Nanobody variants against the S1 domain of Wolinella succinogenes polyribonucleotide nucleotidyltransferase

The starting design is a 125-residue nanobody set against the S1 motif domain of this RNA-degrading enzyme. All structures and binding effects here are computed predictions, not laboratory measurements.

Target: GEVFKGKVKKIVDFGAFIELPKGGDGLLHVSKIVQHRDQRIDEVIKEGEEIEVQILSINKNKVELGRA

Starting design: QVQLQESGGGLVQAGGSLRLSCAASGGISDDYYMGWFRQAPGKEREFVAASYLRLGRTYYADSVRGRFTISRDNAKNTVYLEMNSLKPEDTAVYYCAAFGPIGLMSGFGTDADFWGQGTQVTVSS

This is the structural model for those sequences.
Amino acid sequence: GEVFKGKVKKIVDFGAFIELPKGGDGLLHVSKIVQHRDQRIDEVIKEGEEIEVQILSINKNKVELGRA
Amino acid sequence: QVQLQESGGGLVQAGGSLRLSCAASGGISDDYYMGWFRQAPGKEREFVAASYLRLGRTYYADSVRGRFTISRDNAKNTVYLEMNSLKPEDTAVYYCAAFGPIGLMSGFGTDADFWGQGTQVTVSS
């Protein structure tokens, strides 16, 4: 899919919620952020940061993202 | 056609321990979580614990953190829930579940792709 810049809205234990251009949030899962079990998400991305993401899948109103 | 089979439930006194097992057949992608939910009479099903298979990261509900441990065998097709310091409030049907990351948009809710049949855990005082 299309690459866009999204703002990291909130970091949680399993990933990050990213603001979508048309409203709502997408999930950037921890497997797209860290490479190892013990690596911390907040060592790679920060809340408020704009990052390049792309849509991997949409299921109803649920959006899964990957890094660009 | 993933099938999940729980075992290990039963009756135990408060303060006691139980170990639940969940065997998966049909193959599960390592981009999946395997974990446990529970439902007490008159309550909604709630998240207990899960492990993300590819990275081995584990997640626990606050009500069980420090008392329950989720683990997995080397074959990657069976997960365990070791339940220690059990309380009457832990009485519930425990369900094994498997789900992909997209199911986490509502947090660790009850949105899973596959469910086991459930096993009863009863903790007496």

Numbering runs sequentially along each chain, without an antibody scheme. The binder's CDR3 lies across the target's strands, reaching Phe17, Leu27, Lys62 and Glu64, as well as Phe14 in a loop. CDR2 meets the target's short helix at Val30 and Ser31, and its loops at Asp13 and Arg37. Binder Tyr33, in CDR1, packs against and hydrogen-bonds to target His29.

1. Tyr52Arg changes a CDR2 residue that rests on target His29 and Ser31 and hydrogen-bonds to the serine. The computed result is much weaker binding than the starting design. No reliable pose emerges, so the new contacts are unknown. A flexible, charged chain is probably a poor substitute for the flat ring.

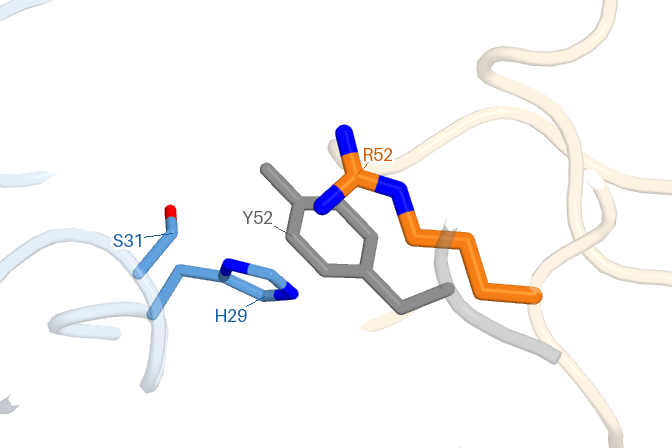
Tyr52Arg beside target His29 and Ser31, with the old side chain gray, the new one orange and target residues blue. These views use one predicted model apiece and draw its polar contacts as dashes; some don't hold up in repeat predictions, and the text doesn't count them.

2. Gly103His adds a side chain at a CDR3 position with no consistent target contact. With it, binding is predicted to improve, and this becomes the best design so far. The histidine only grazes target Lys62, too little to explain the gain, though replacing glycine may steady the loop.

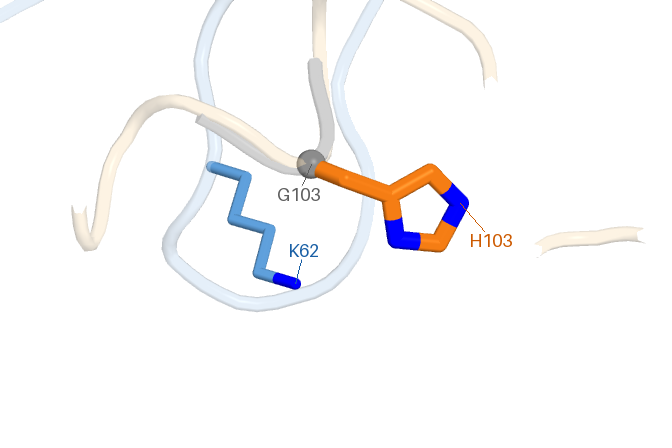
Gly103His near target Lys62.

3. Arg54Asn and Arg57His come together in CDR2. Arg54 sits near the like charge of target Lys32, while Arg57 packs against target Val30 and Arg37 and hydrogen-bonds to the backbone of Asp13, Arg37 and Gln39. Predicted binding moves upward, and both changes are carried forward. Asn54 has no lasting contact, and His57 keeps the packing without the hydrogen bonds. Binder Leu55 shifts from target His36 to Ser31, and binder Met105 gains target Val63. Less positive charge near the target's Lys32 and Arg37 may help, but neither change can be credited alone.

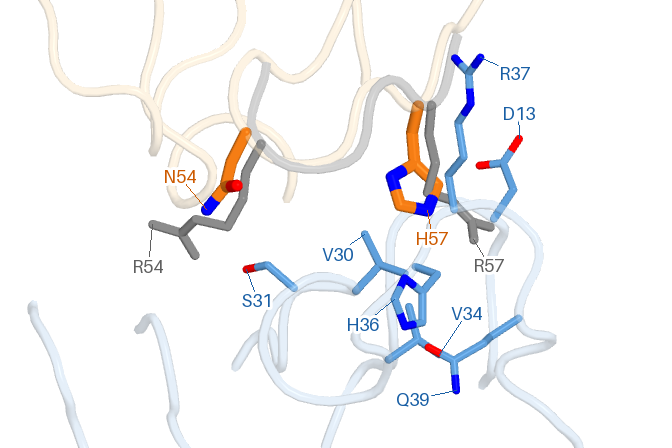
Arg54Asn and Arg57His with nearby target residues, including Asp13, Val30, Ser31 and Arg37.

4. Leu104Val shortens a CDR3 side chain that lies against target Phe14. The variant is predicted to bind more weakly than the best design so far and is dropped. Valine still reaches Phe14, but binder Ile102 loses target Ile58 and Asn59. Branching next to the backbone may shift the loop.

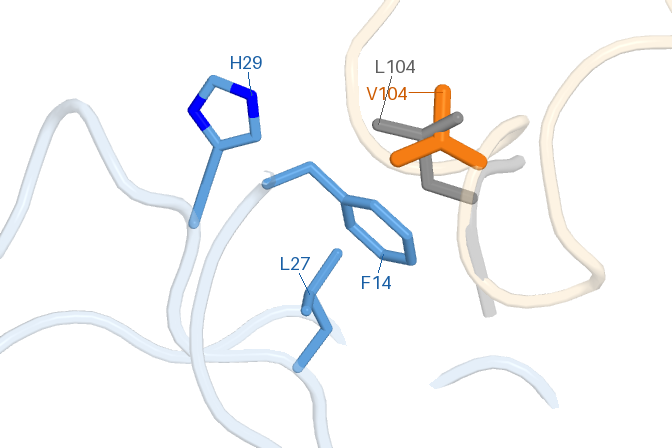
Leu104Val with target Phe14, Leu27 and His29.

5. Ile102Met and Met105Arg change two CDR3 residues on the target's strands. Ile102 touches target Ile58, Asn59, Lys62 and Glu64, and Met105 covers Phe17, Gly26, Leu27, Lys62 and Val63. The pair is a large predicted setback and is discarded. The model finds no dependable pose. Arginine on a largely nonpolar patch beside a lysine is a plausible cause, although the two changes are not separated.

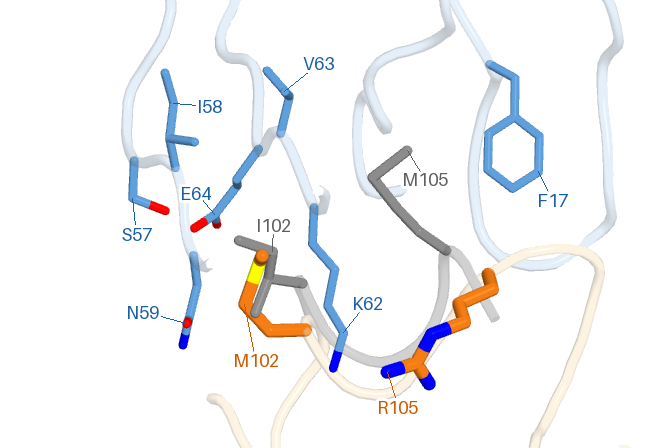
Ile102Met and Met105Arg with target residues including Phe17, Ile58, Lys62 and Glu64.

6. Gly56Leu replaces a CDR2 glycine whose backbone hydrogen-bonds to target Arg37. Its modelled affinity trails the best design so far by a wide margin, so glycine stays. Leucine packs against target Ser31, Val34 and His36, but the hydrogen bond goes. Binder Leu55 loses target Ser31, and binder His57 moves from target Val30 and Arg37 to Asp13 and Phe14. The added bulk appears to displace the loop.

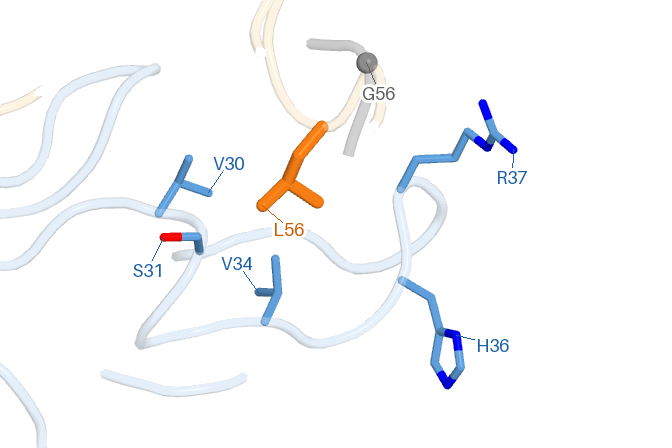
Gly56Leu with target Val30, Ser31, Val34, His36 and Arg37.

7. Pro101Tyr changes the CDR3 proline that sits against target His29. Binding is computed to be weaker, and the change is not kept. Tyrosine retains His29 and adds packing and a hydrogen bond with target Glu64. However, binder Tyr52 loses its hydrogen bond to target Ser31, and binder Ile102 loses target Ile58. Proline's compact, rigid ring may matter more than the extra contacts.

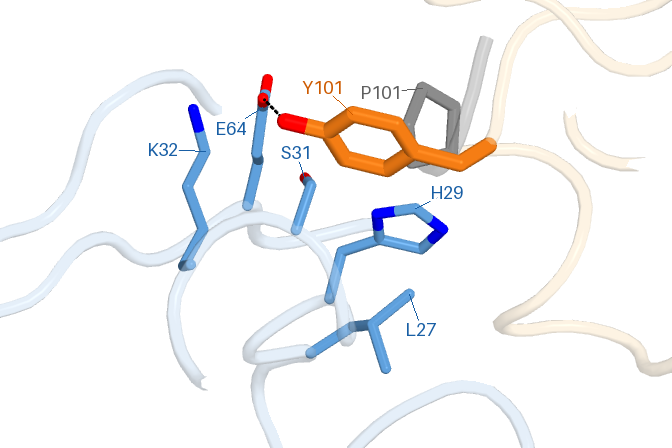
Pro101Tyr with target Leu27, His29, Ser31, Lys32 and Glu64.

8. Met105Phe puts a ring in place of the CDR3 methionine covering target Phe17, Gly26, Leu27, Lys62 and Val63. With this change, binding is expected to stay about the same, and methionine is retained. Phenylalanine touches the same residues, while binder Ile102 loses target Ile58. The patch seems to accept either large nonpolar side chain.

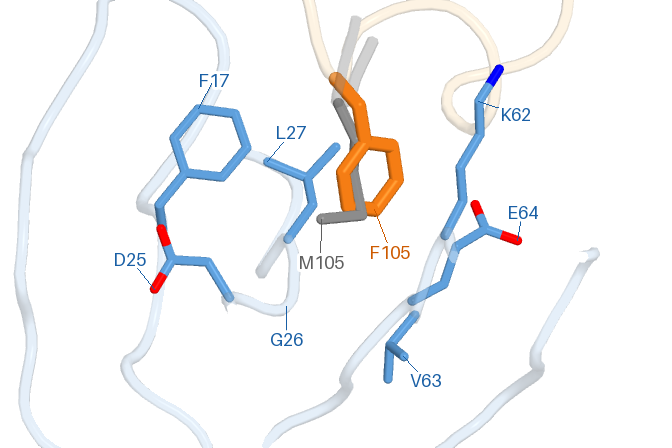
Met105Phe with target residues including Phe17, Gly26, Leu27, Lys62 and Val63.

9. Gly109Ser changes a CDR3 glycine that makes no regular contact with the target. The predicted direction for binding is upward, making this the best design so far. Serine makes no steady contact either, but target Lys62 gains a hydrogen bond from binder His103 and recovers the salt bridge with binder Asp111 seen in the starting design. The effect is probably indirect, through the shape of the loop.

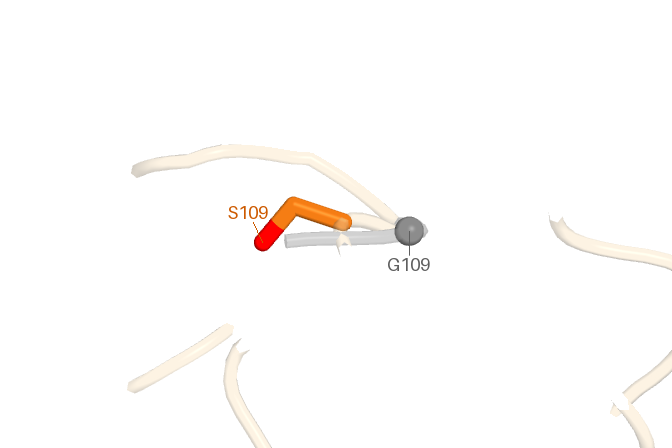
Gly109Ser, with no target residue close enough to be drawn.

10. Tyr52Thr places a small hydroxyl-bearing residue where the CDR2 tyrosine meets target His29 and Ser31. This variant is predicted to weaken binding greatly and is set aside. As with arginine, no trustworthy pose is found. Both results suggest a need for tyrosine's combination of ring surface and a far-reaching hydroxyl.

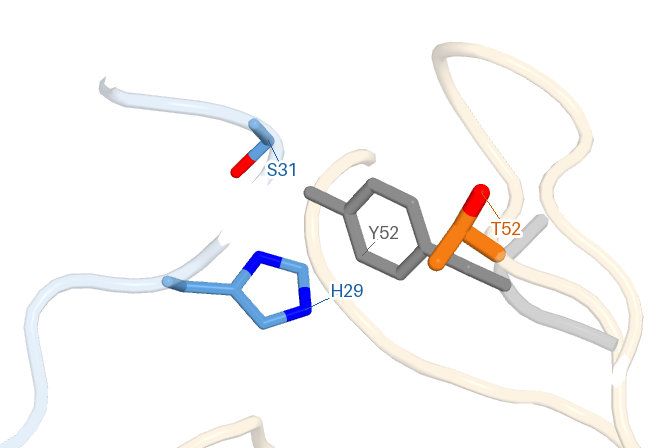
Tyr52Thr beside target His29 and Ser31.

11. Pro101Gly removes the CDR3 ring that rests on target His29. In the model this is a major setback, and proline stays. Glycine merely brushes target Leu27 and His29. Binder Ile102 loses target Ile58 and Asn59, and binder His103 loses its hydrogen bond to target Lys62. A looser backbone likely leaves these neighbors poorly positioned.

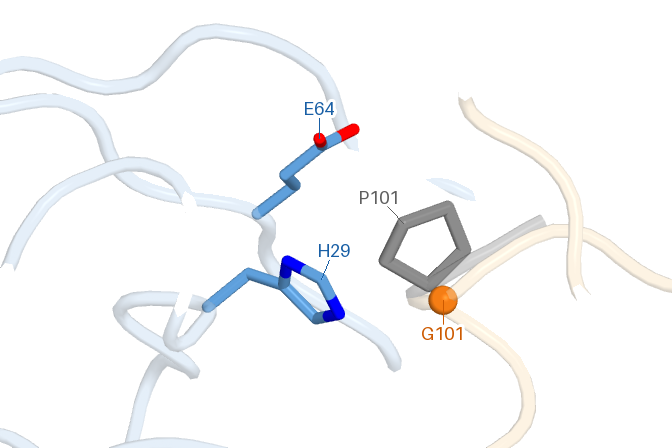
Pro101Gly with target His29 and Glu64.

12. Ile102Thr and Phe108Leu shrink two CDR3 side chains. Ile102 now touches target Ile58, Asn59, Lys62, Val63 and Glu64, and Phe108 packs against target Phe14. The expected affinity falls far below that of the best design so far, and neither change is kept. The pose is too uncertain to give contacts. Lost nonpolar surface is a reasonable explanation, but either change or both could be responsible.

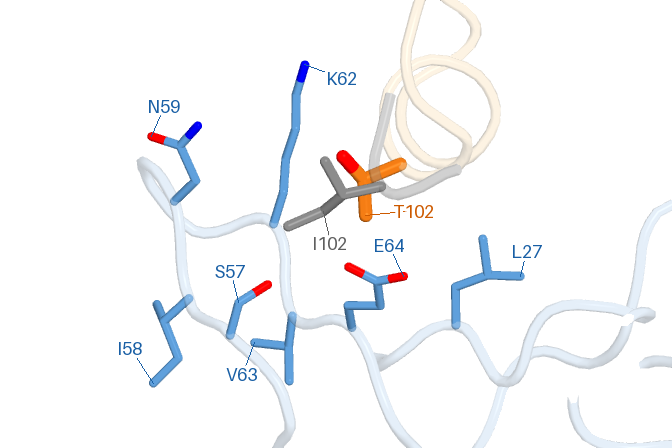
Ile102Thr with target residues including Ile58, Asn59, Lys62, Val63 and Glu64.

13. Pro101Ala puts a methyl group in place of the CDR3 ring on target His29. The computation gives weaker binding, and the variant is dropped. Alanine keeps the His29 contact, but binder Ile102 loses target Val63 and binder His103 loses its hydrogen bond to target Lys62. Tyrosine, glycine and alanine all cost Ile102 part of its packing, which suggests that proline holds the loop in register.

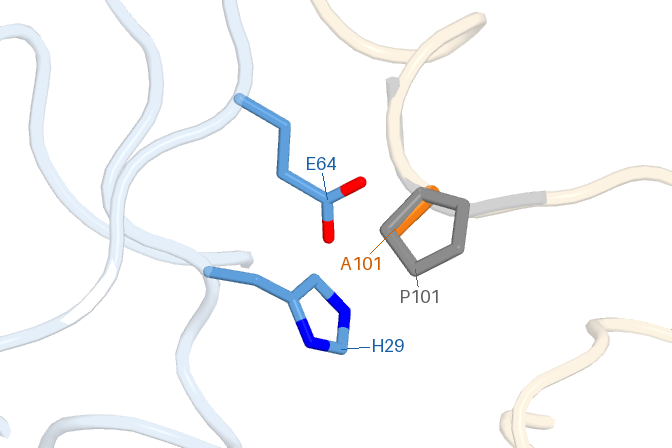
Pro101Ala with target His29 and Glu64.

14. Gly56Arg adds a long, positive side chain where the CDR2 backbone hydrogen-bonds to target Arg37. If it is introduced, binding is predicted to weaken, so it is not carried forward. The new arginine makes only glancing contact with Arg37, and the hydrogen bond is gone. Like charges may contribute, but neutral leucine also loses this bond, pointing to a need for glycine itself.

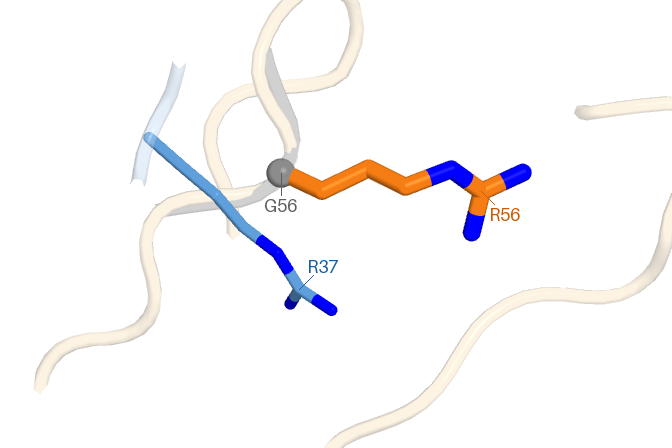
Gly56Arg beside target Arg37.

15. Gly56Asp and Ser106His change the CDR2 glycine bonded to target Arg37 and a CDR3 serine that just reaches target Lys62. Predicted binding moves sharply downward, and both are discarded. Asp56 forms a salt bridge with Arg37 in place of the backbone bond, and His106 grazes target Asn61. Binder Leu55 trades target Ser31 for Val30 and His36, binder His57 gains a hydrogen bond to the Arg37 backbone, and binder Ile102 and Met105 both lose target Val63. The loss cannot be assigned to one change, though it fits the apparent preference for glycine at 56.

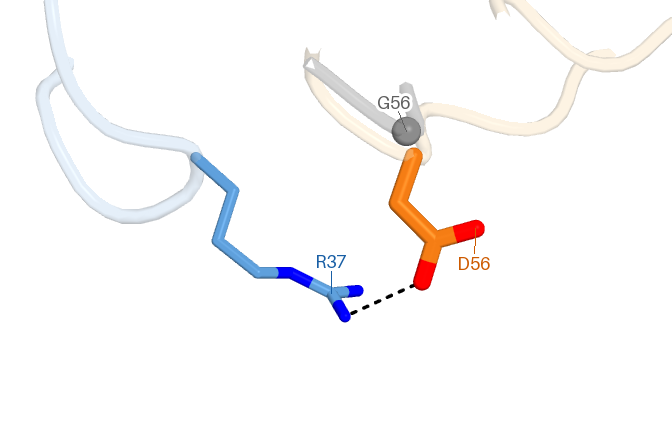
Gly56Asp beside target Arg37.

16. Asp31Gln and His57Phe change a CDR1 aspartate near the like charge of target Glu64 and the CDR2 histidine lying against target Val30 and Arg37. The pair is predicted to weaken binding and is not kept. Gln31 lightly touches target Ser31 and Lys32, while Phe57 keeps the histidine's contacts and adds target Val34. The hydrogen bond to target Lys62 passes from binder His103 to Ser106. These contacts do not clearly explain the decline.

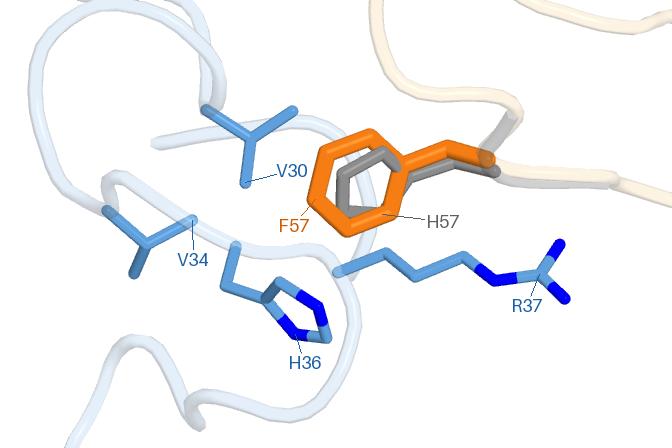
His57Phe with target Val30, Val34, His36 and Arg37.

The best design overall is variant 9, carrying Arg54Asn, Arg57His, Gly103His and Gly109Ser. It is predicted to bind far better than the starting design, with a confidently modelled interface.

Final design: QVQLQESGGGLVQAGGSLRLSCAASGGISDDYYMGWFRQAPGKEREFVAASYLNLGHTYYADSVRGRFTISRDNAKNTVYLEMNSLKPEDTAVYYCAAFGPIHLMSGFSTDADFWGQGTQVTVSS

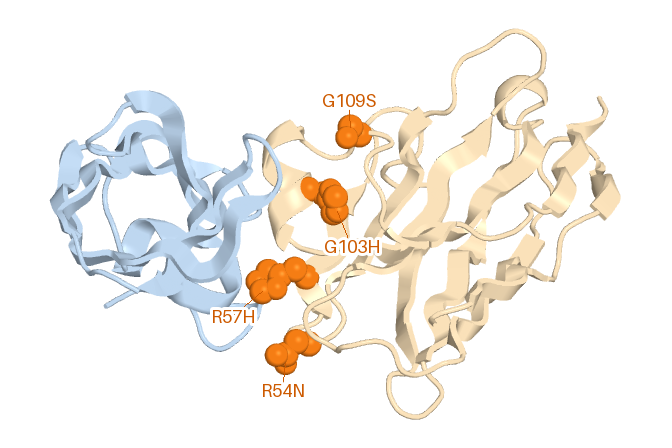
The whole final complex, with the target pale blue, the binder pale orange and side chains that differ from the start as orange spheres.

Against this target, the predictions favor a nonpolar CDR3 surface over the strands and Phe14. Binder Ile102 spans target Ile58 to Glu64, methionine or phenylalanine at 105 covers target Phe17 and Leu27, and binder Leu104 and Phe108 meet target Phe14. The support for Ile102 and Phe108 comes only from paired changes. Around target His29, the favored binder residues are tyrosine at 52 and proline at 101, alongside the untested Tyr33. Near target Arg37, they are glycine at 56 and histidine at 57, the latter introduced together with a neutral residue at 54. Histidine at 103 and serine at 109 are also favored, with binder His103 and Asp111 offering polar partners to target Lys62.

The predictions argue against replacing binder Tyr52, Gly56 or Pro101, against shortening Leu104 and, less certainly, against positive charge facing the target's Lys32, Arg37 or Phe17 patch. They give little reason to add a contact if it unseats the neighboring residues of the loop.